Q: The target is a helix-turn-helix protein from Chitinophaga, possibly a single domain of it.

Target (residues unprefixed): MAGKKSEKLDQEYYKRLGKRIKDLRISAGYKNADFFAYDHGIGRSQYSEYERGKDMRLSTLRKLAVAHGITVDVLLKGLA

Starting antibody Fv (heavy chain H:, light chain L:, each numbered sequentially): VH: QVQLQQSGPELVRPGASVKMSCKASGYTFIYRGMHWVKQRPGQALEWIGMIIPRSGRTTLNQKFRGKATLNVDKSSNTAYMQLSSLTSEDSAVYYCARVYQGLDYWGQGTTLTVSS VL: DIQMTQSPASLSASVGETVTITCRASENIEKYLTWYQQKQGKSPQLLVYNAKNLAEGVPSRFSGSGSGTQFSLKINSLQPEDFGGYFCQHIKDSPRTFGGGTKLEVK

Predicted structure:
Amino acid sequence: MAGKKSEKLDQEYYKRLGKRIKDLRISAGYKNADFFAYDHGIGRSQYSEYERGKDMRLSTLRKLAVAHGITVDVLLKGLA
Amino acid sequence: QVQLQQSGPELVRPGASVKMSCKASGYTFIYRGMHWVKQRPGQALEWIGMIIPRSGRTTLNQKFRGKATLNVDKSSNTAYMQLSSLTSEDSAVYYCARVYQGLDYWGQGTTLTVSS
Amino acid sequence: DIQMTQSPASLSASVGETVTITCRASENIEKYLTWYQQKQGKSPQLLVYNAKNLAEGVPSRFSGSGSGTQFSLKINSLQPEDFGGYFCQHIKDSPRTFGGGTKLEVK
């Protein structure tokens, strides 16, 4: 049961990150998630899943930080 | 320091075109969208549109289709707006503004006066 | 187009008072509302993004609230530098429409 509780906390963190990423996309002027993914070299089907809380590779996280002109630490600030 | 330096005031006749500029510094230009906003004296702000510098993709308020054209020059970190077929209704202050969680840095504005 | 109805259009208050300005969206804009301050003759400055988040350097006497279609900006204990214009804007969709503005004047 401890591993299941930890997995749920991880999923809640990924969902908070996904919401942050959606907020940043909308703020950046991308109404369409596919256009954002295309412009920044992120797989379009995978990108929509990241916004919904799918876990991502560090390389994808770095692409997102670059796409928004920030560092990874700034992207993750306040999510914990 | 993030700065958006806009071109100087313009006085033009009806029917002419004008092109104003917004030079960005203090951040990586291609990573942030650039928005344009109109404000006539004593009136509310009016959103004209935006451009994504990396791709050149634009989104315009339908009210400004055929009126405003947005471009960027990535090599000089400069955004441009051209206004065509000018009338007295186009007399206003025009702002450029960078976006990151809202329009967080604004230029000083370019005053356009359309006078017969 | 999503219309933003801002009220009141003007408001008189004294230093030290608390004021509230409201914006109503014609459609659900979730949390995607921004607030700006514009002092006379100056460019707008960002105050609040995503309804509730203070922009960098904005004093804590400012606070934003609301979601969906109803939003408020509250300024506690007004300071002399707080008088001026205030505008809301949604960023949910295009066009990114502004509210009509509120002029906050010293009584």
């Amino acid at each position: 049961m401890a591993g299941k509780k930890s997995e749920k906390l991880d999923q809640e963190y990924y969902k908070r990150l996904g919401k942050r990423i959606k907020d940043l996309r909308i703020s950046a002027g991308y109404k369409n998630a596919d256009f954002f993914a295309y412009d920044h070299g992120i797989g379009r089907s995978q990108y929509s899943e990241y916004e919904r809380g799918k876990d991502m590779r560090l390389s994808t996280l770095r692409k997102l930080a670059v796409a928004h002109g920030i560092t990874v630490d700034v992207l993750l600030k306040g999510l914990a | 320091q993030v700065q958006l330096q806009q071109s100087g005031p313009e006085l033009v006749r009806p029917g002419a075109s004008v092109k104003m500029s917004c030079k960005a510094s203090g951040y990586t230009f291609i990573y942030r969208g650039m928005h344009w906003v109109k404000q006539r004296p004593g009136q509310a702000l009016e959103w004209i549109g935006m451009i994504i510098p990396r791709s050149g993709r634009t989104t315009l308020n339908q009210k400004f289709r055929g009126k405003a054209t947005l471009n960027v020059d990535k090599s000089s970190n400069t955004a441009y707006m051209q206004l065509s077929s000018l009338t007295s209704e186009d007399s206003a202050v025009y702002y450029c503004a960078r976006v990151y969680q809202g329009l967080d840095y604004w230029g000083q504005g370019t005053t356009l006066t359309v006078s017969s | 187009d999503i219309q933003m109805t801002q009220s009141p259009a003007s408001l008189s208050a004294s230093v030290g008072e608390t004021v509230t300005i409201t914006c109503r969206a014609s459609e659900n804009i979730e949390k995607y509302l921004t607030w700006y301050q514009q002092k006379q003759g100056k460019s707008p400055q960002l105050l609040v993004y995503n309804a509730k988040n203070l922009a960098e350097g904005v004093p804590s006497r400012f606070s934003g609230s609301g979601s969906g279609t109803q939003f408020s900006l509250k300024i506690n204990s007004l300071q002399p530098e707080d008088f001026g214009g205030y505008f809301c804007q949604h960023i949910k969709d295009s066009p990114r429409t502004f509210g009509g503005g509120t002029k906050l004047e010293v009584k």

A: All structures and outcomes here are computed predictions, untested by experiment.

Q: What comes of H:arginine 32 to asparagine with L:tyrosine 32 to proline?

A: The variant ranks far lower. H:Arg32 in CDR-H1 originally hydrogen-bonds to the His68 backbone, while L:Tyr32 in CDR-L1 hydrogen-bonds to Asp23 and rests against Ile26. Asparagine is shorter and proline cannot donate a hydrogen bond, but without a reliable pose the cause is uncertain.

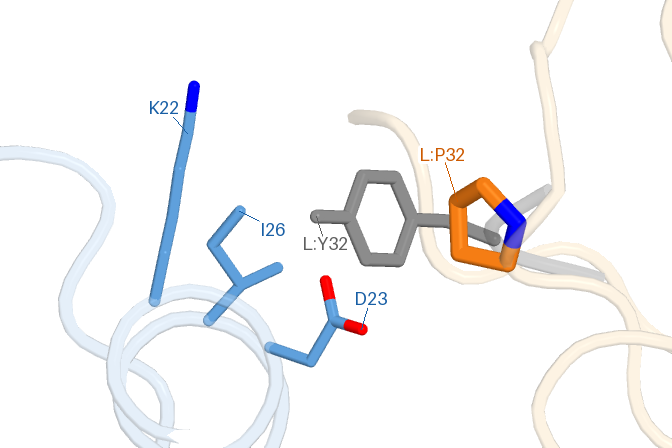
L:tyrosine 32 to proline near Lys22, Asp23 and Ile26, with the old side chain gray, the new orange and target residues blue. The close-ups each come from a single predicted structure, whose polar contacts are dashed; the description keeps to bonds found in a majority of the models.

Q: And L:glutamate 30 to aspartate, L:tyrosine 32 to leucine and L:isoleucine 91 to leucine?

A: This underperforms in silico, with no dependable placement. L:Glu30 only grazes Lys22 beforehand, while L:Ile91 in CDR-L3 sits against Ile26 and Ser27. Leucine at L:32 stays hydrophobic but lacks a hydroxyl for Asp23, which may matter.

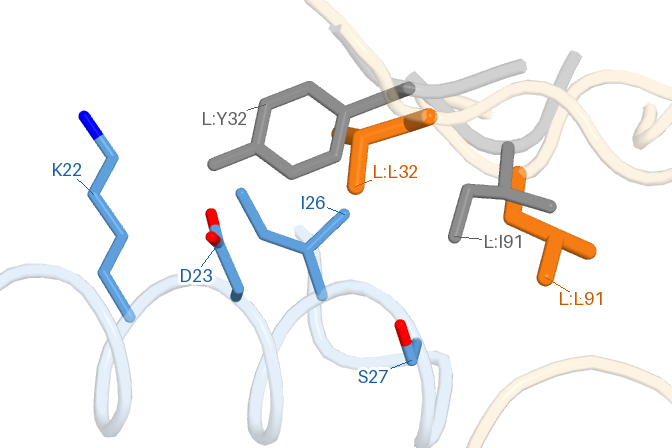
L:tyrosine 32 to leucine and L:isoleucine 91 to leucine near Asp23, Ile26 and Ser27.

Q: What about H:arginine 57 to leucine with H:glycine 102 to serine?

A: The pair is predicted to be very damaging, and docking becomes uncertain. Leucine cannot keep the CDR-H2 salt bridge to Asp39. Serine might also disturb CDR-H3, where the glycine backbone hydrogen-bonds to Ser27.

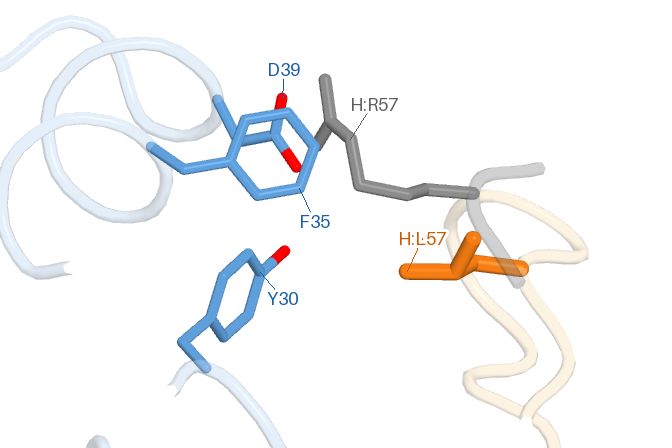
H:arginine 57 to leucine near Tyr30, Phe35 and Asp39.

Q: Suppose CDR-L3 takes L:isoleucine 91 to leucine, L:aspartate 93 to threonine and L:arginine 96 to threonine?

A: That ranks lower. Leucine only brushes Ile26 and Ser27, and neither threonine holds a contact. Gone are the L:Asp93 salt bridge to Lys31, the L:Arg96 hydrogen bonds to the Ile26 and Ser27 backbone, and the H:Gly102 bond to Ser27.

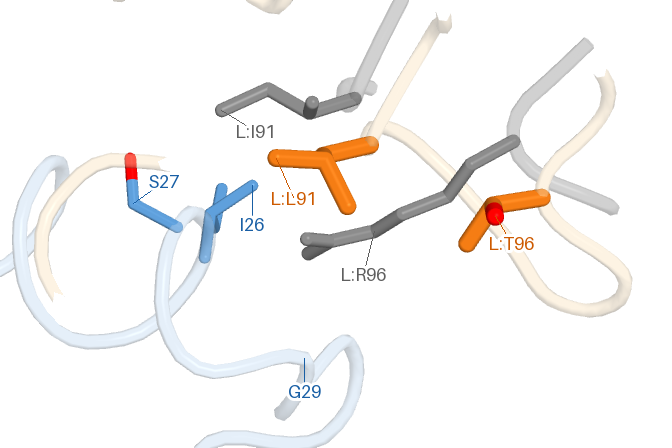
L:isoleucine 91 to leucine and L:arginine 96 to threonine near Ile26, Ser27 and Gly29.

Q: And H:tyrosine 31 to phenylalanine with L:arginine 96 to threonine?

A: These are predicted to be neutral, so the starting design remains the incumbent. Phenylalanine meets Val66 and Gly69 as tyrosine does. The L:Arg96 bonds vanish again, as do the H:Met50 contact with Gly29 and the H:Gly102 bond. The previous variant's drop therefore more likely involves L:91 or L:93.

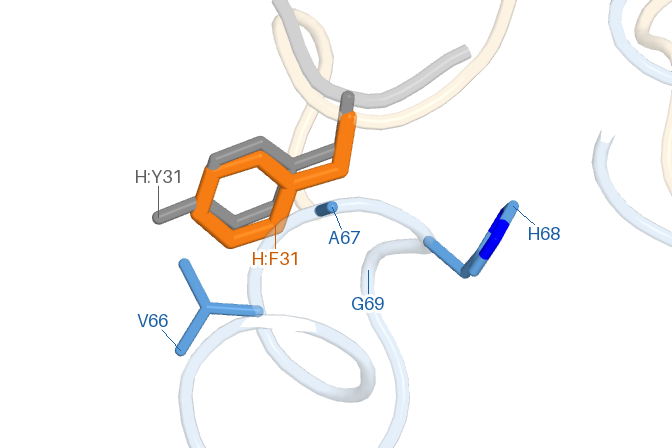
H:tyrosine 31 to phenylalanine near Val66, His68 and Gly69.

Q: How about H:arginine 54 to lysine with L:lysine 31 to tyrosine?

A: The variant outperforms in silico and becomes the incumbent. L:31 trades a salt bridge with Asp23 for a hydrogen bond and lies against both Lys19 and Asp23. H:54 loses only glancing contacts with Asp39, His40 and Val66. The ring covering the helix plausibly helps, though neither swap is isolated.

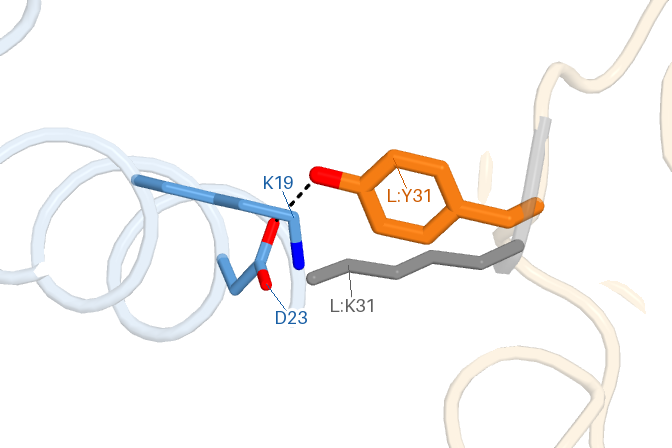
L:lysine 31 to tyrosine near Lys19 and Asp23.

Q: What follows from H:arginine 57 to lysine with L:tyrosine 32 to serine?

A: It ranks far below the incumbent, without a trustworthy pose. Lysine retains the charge that pairs with Asp39, but serine is probably too small to span Asp23 and Ile26 as tyrosine does.

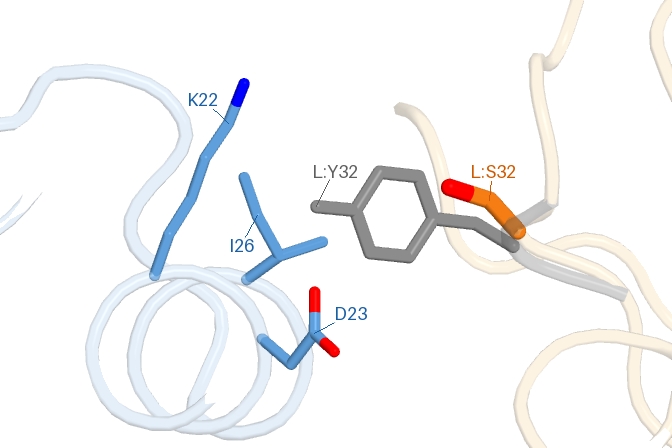
L:tyrosine 32 to serine near Lys22, Asp23 and Ile26, with the variant overlaid on the incumbent's pose.

Q: And H:tyrosine 100 to arginine with L:tyrosine 32 to tryptophan?

A: The prediction is strongly deleterious, with no settled placement. H:Tyr100 in CDR-H3 nestles against Leu24 and Ile70, a hydrophobic patch unlikely to welcome a charge. Tryptophan may also fit poorly between Asp23 and Ile26.

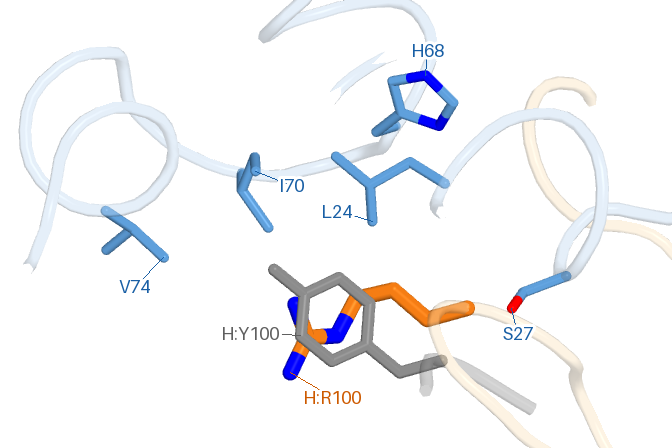
H:tyrosine 100 to arginine near Leu24, Ser27 and Ile70.

Q: What about H:glycine 102 to leucine with L:tyrosine 32 to lysine?

A: Together they are predicted to be very harmful, and the pose is unresolved. H:Gly102 only skims Ser27 in this incumbent, but leucine could distort its loop. Lysine might pair with Asp23, yet offers Ile26 no ring.

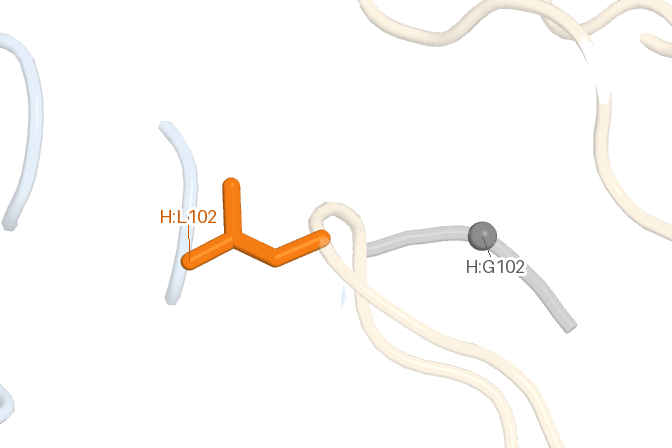
H:glycine 102 to leucine, overlaid on the incumbent's pose, with no target residue near enough to draw.

Q: And H:tyrosine 31 to valine with H:tyrosine 100 to phenylalanine?

A: This ranks higher, and both swaps carry forward. Valine keeps the Gly69 contact but leaves Val66. Phenylalanine stays against Leu24 and Ile70, though the backbone bond from H:100 to Ser27 disappears. Shedding a hydroxyl may suit that hydrophobic patch, but the contacts alone don't explain the gain.

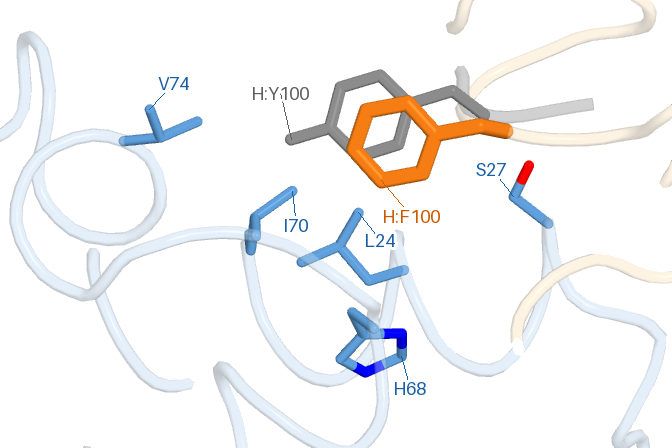
H:tyrosine 100 to phenylalanine near Leu24, Ser27 and Ile70.

Q: How do H:serine 55 to alanine, L:tyrosine 32 to glycine and L:arginine 96 to tyrosine fare?

A: They underperform badly in silico, with no credible docking. H:Ser55 scarcely reaches Asp39 beforehand, and the L:Arg96 backbone contacts look dispensable. Removing the ring from Asp23 and Ile26 is a likely cause, though tyrosine at L:96 could also crowd the interface.

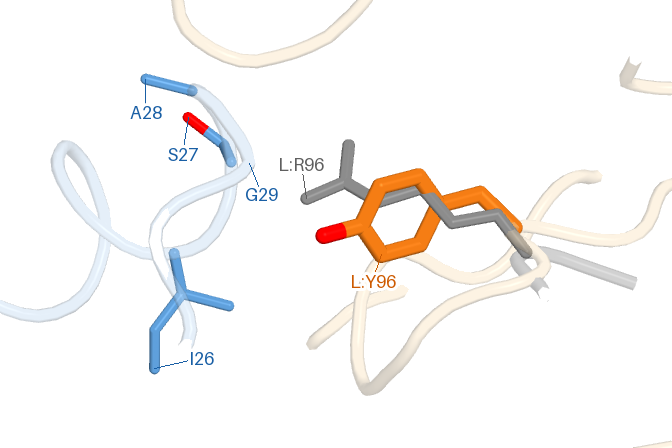
L:arginine 96 to tyrosine near Ile26, Ser27 and Gly29.

Q: What of L:tyrosine 31 to phenylalanine with L:aspartate 93 to serine?

A: These are predicted to be deleterious. Phenylalanine cannot hydrogen-bond to Asp23 and loses steady contact with both it and Lys19, suggesting that a donor anchors the ring. Serine gives up the salt bridge to Lys31, and L:Ile91 slips off Ile26.

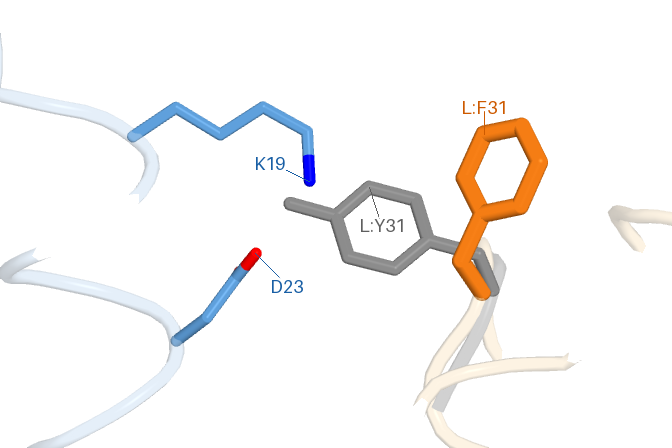
L:tyrosine 31 to phenylalanine near Lys19 and Asp23.

Q: And H:glycine 102 to glutamate with L:isoleucine 91 to phenylalanine?

A: The variant ranks much lower. Phenylalanine still meets Ile26 and Ser27, whereas glutamate loses the backbone bond to Ser27 and gains nothing. That bond is lost harmlessly in an earlier variant, so bulk or charge in either new side chain is more suspect.

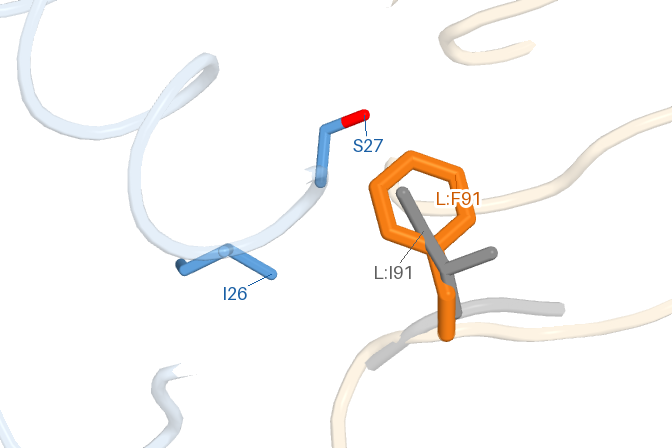
L:isoleucine 91 to phenylalanine near Ile26 and Ser27.

Q: What about H:methionine 50 to threonine, H:valine 99 to tyrosine and L:tyrosine 32 to threonine?

A: The combination is predicted to be highly damaging. The binder shifts, and H:99 moves from Ala28 to Ile26 and Ser27. The threonines lose Gly29, Asp23 and Ile26, H:Arg32 loses its His68 bond, and H:Phe100 leaves Leu24. New contacts, including H:Gly33 with Ser27 and H:Ile52 with Gly29, apparently fail to compensate.

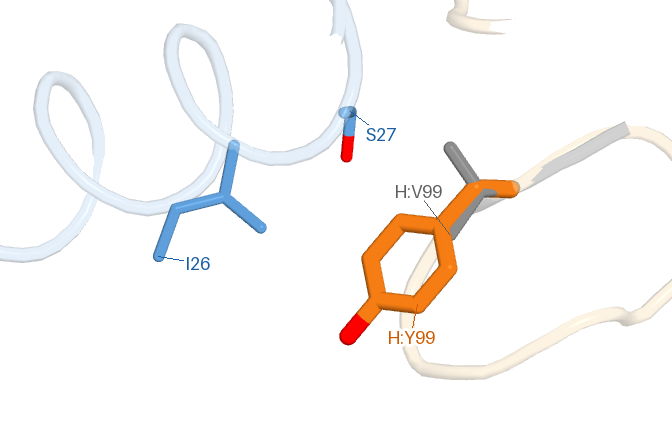
H:valine 99 to tyrosine near Ile26 and Ser27, with the old binder overlaid on the new pose.

Q: And H:arginine 57 to histidine, L:tyrosine 31 to tryptophan and L:arginine 96 to glutamate?

A: Predicted to be beneficial, this becomes the incumbent. Histidine exchanges the Asp39 salt bridge for contact with Phe35. Tryptophan, also a ring with a donor, preserves the Lys19 contact and Asp23 hydrogen bond. Glutamate abandons the Ile26 and Ser27 backbone and replaces L:Asp93 as the salt-bridge partner of Lys31.

Elsewhere, L:Glu30 pairs with Lys22, the L:Ile91 backbone bonds to Lys31, and H:Met50 leaves Gly29. No single swap can be credited.

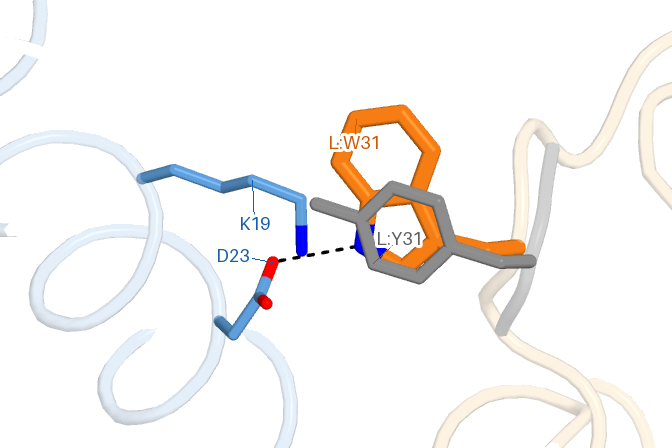
L:tyrosine 31 to tryptophan near Lys19 and Asp23.

Q: What happens with L:tyrosine 32 to glutamine and L:glutamate 96 to alanine?

A: It ranks far lower, and its placement is unreliable. Alanine removes the charge facing Lys31, while glutamine could hydrogen-bond to Asp23 but has no ring for Ile26.

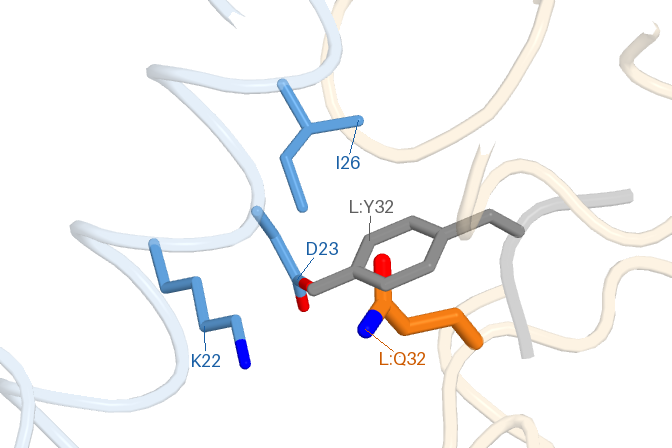
L:tyrosine 32 to glutamine near Lys22, Asp23 and Ile26.

Q: Which design is best overall?

A: The one carrying H:Val31, H:Lys54, H:His57, H:Phe100, L:Trp31 and L:Glu96. It ranks far above the start, with a confidently predicted interface.

Final sequence: VH: QVQLQQSGPELVRPGASVKMSCKASGYTFIVRGMHWVKQRPGQALEWIGMIIPKSGHTTLNQKFRGKATLNVDKSSNTAYMQLSSLTSEDSAVYYCARVFQGLDYWGQGTTLTVSS VL: DIQMTQSPASLSASVGETVTITCRASENIEWYLTWYQQKQGKSPQLLVYNAKNLAEGVPSRFSGSGSGTQFSLKINSLQPEDFGGYFCQHIKDSPETFGGGTKLEVK

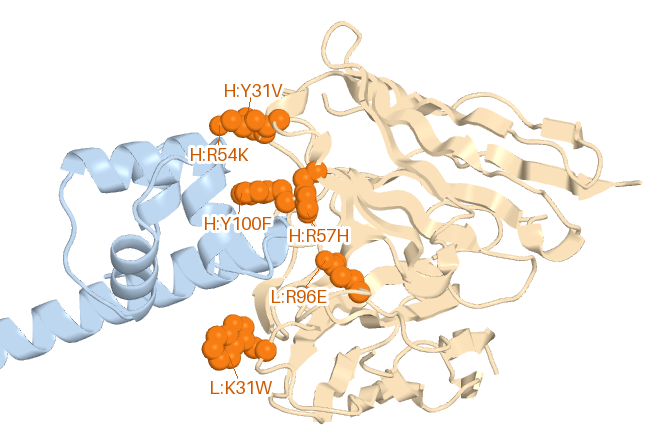
The final complex, with the target pale blue, the binder pale orange and side chains differing from the start as orange spheres.

Q: What does this target want from a binder?

A: The predictions favor aromatic hydrogen-bond donors along the helix bearing Lys19, Asp23 and Ile26: tryptophan or tyrosine at L:31, and tyrosine at L:32. They also favor phenylalanine at H:100 against Leu24 and Ile70, isoleucine at L:91 against Ile26 and Ser27, and an acid at L:96 or L:93 facing Lys31.

In the best model, the H:Gln101 and H:Gly102 backbones bond to Ser27, H:Arg32 bonds to His68, L:Glu30 pairs with Lys22, and H:Ile52 and H:His57 cover Phe35. The Asp39 salt bridge appears optional.

The predictions argue against replacing L:Tyr32 or H:Gly102, putting charge at H:100, or leaving Lys31 without an acidic partner. Each of those changes comes alongside other swaps, so its individual cost remains an inference.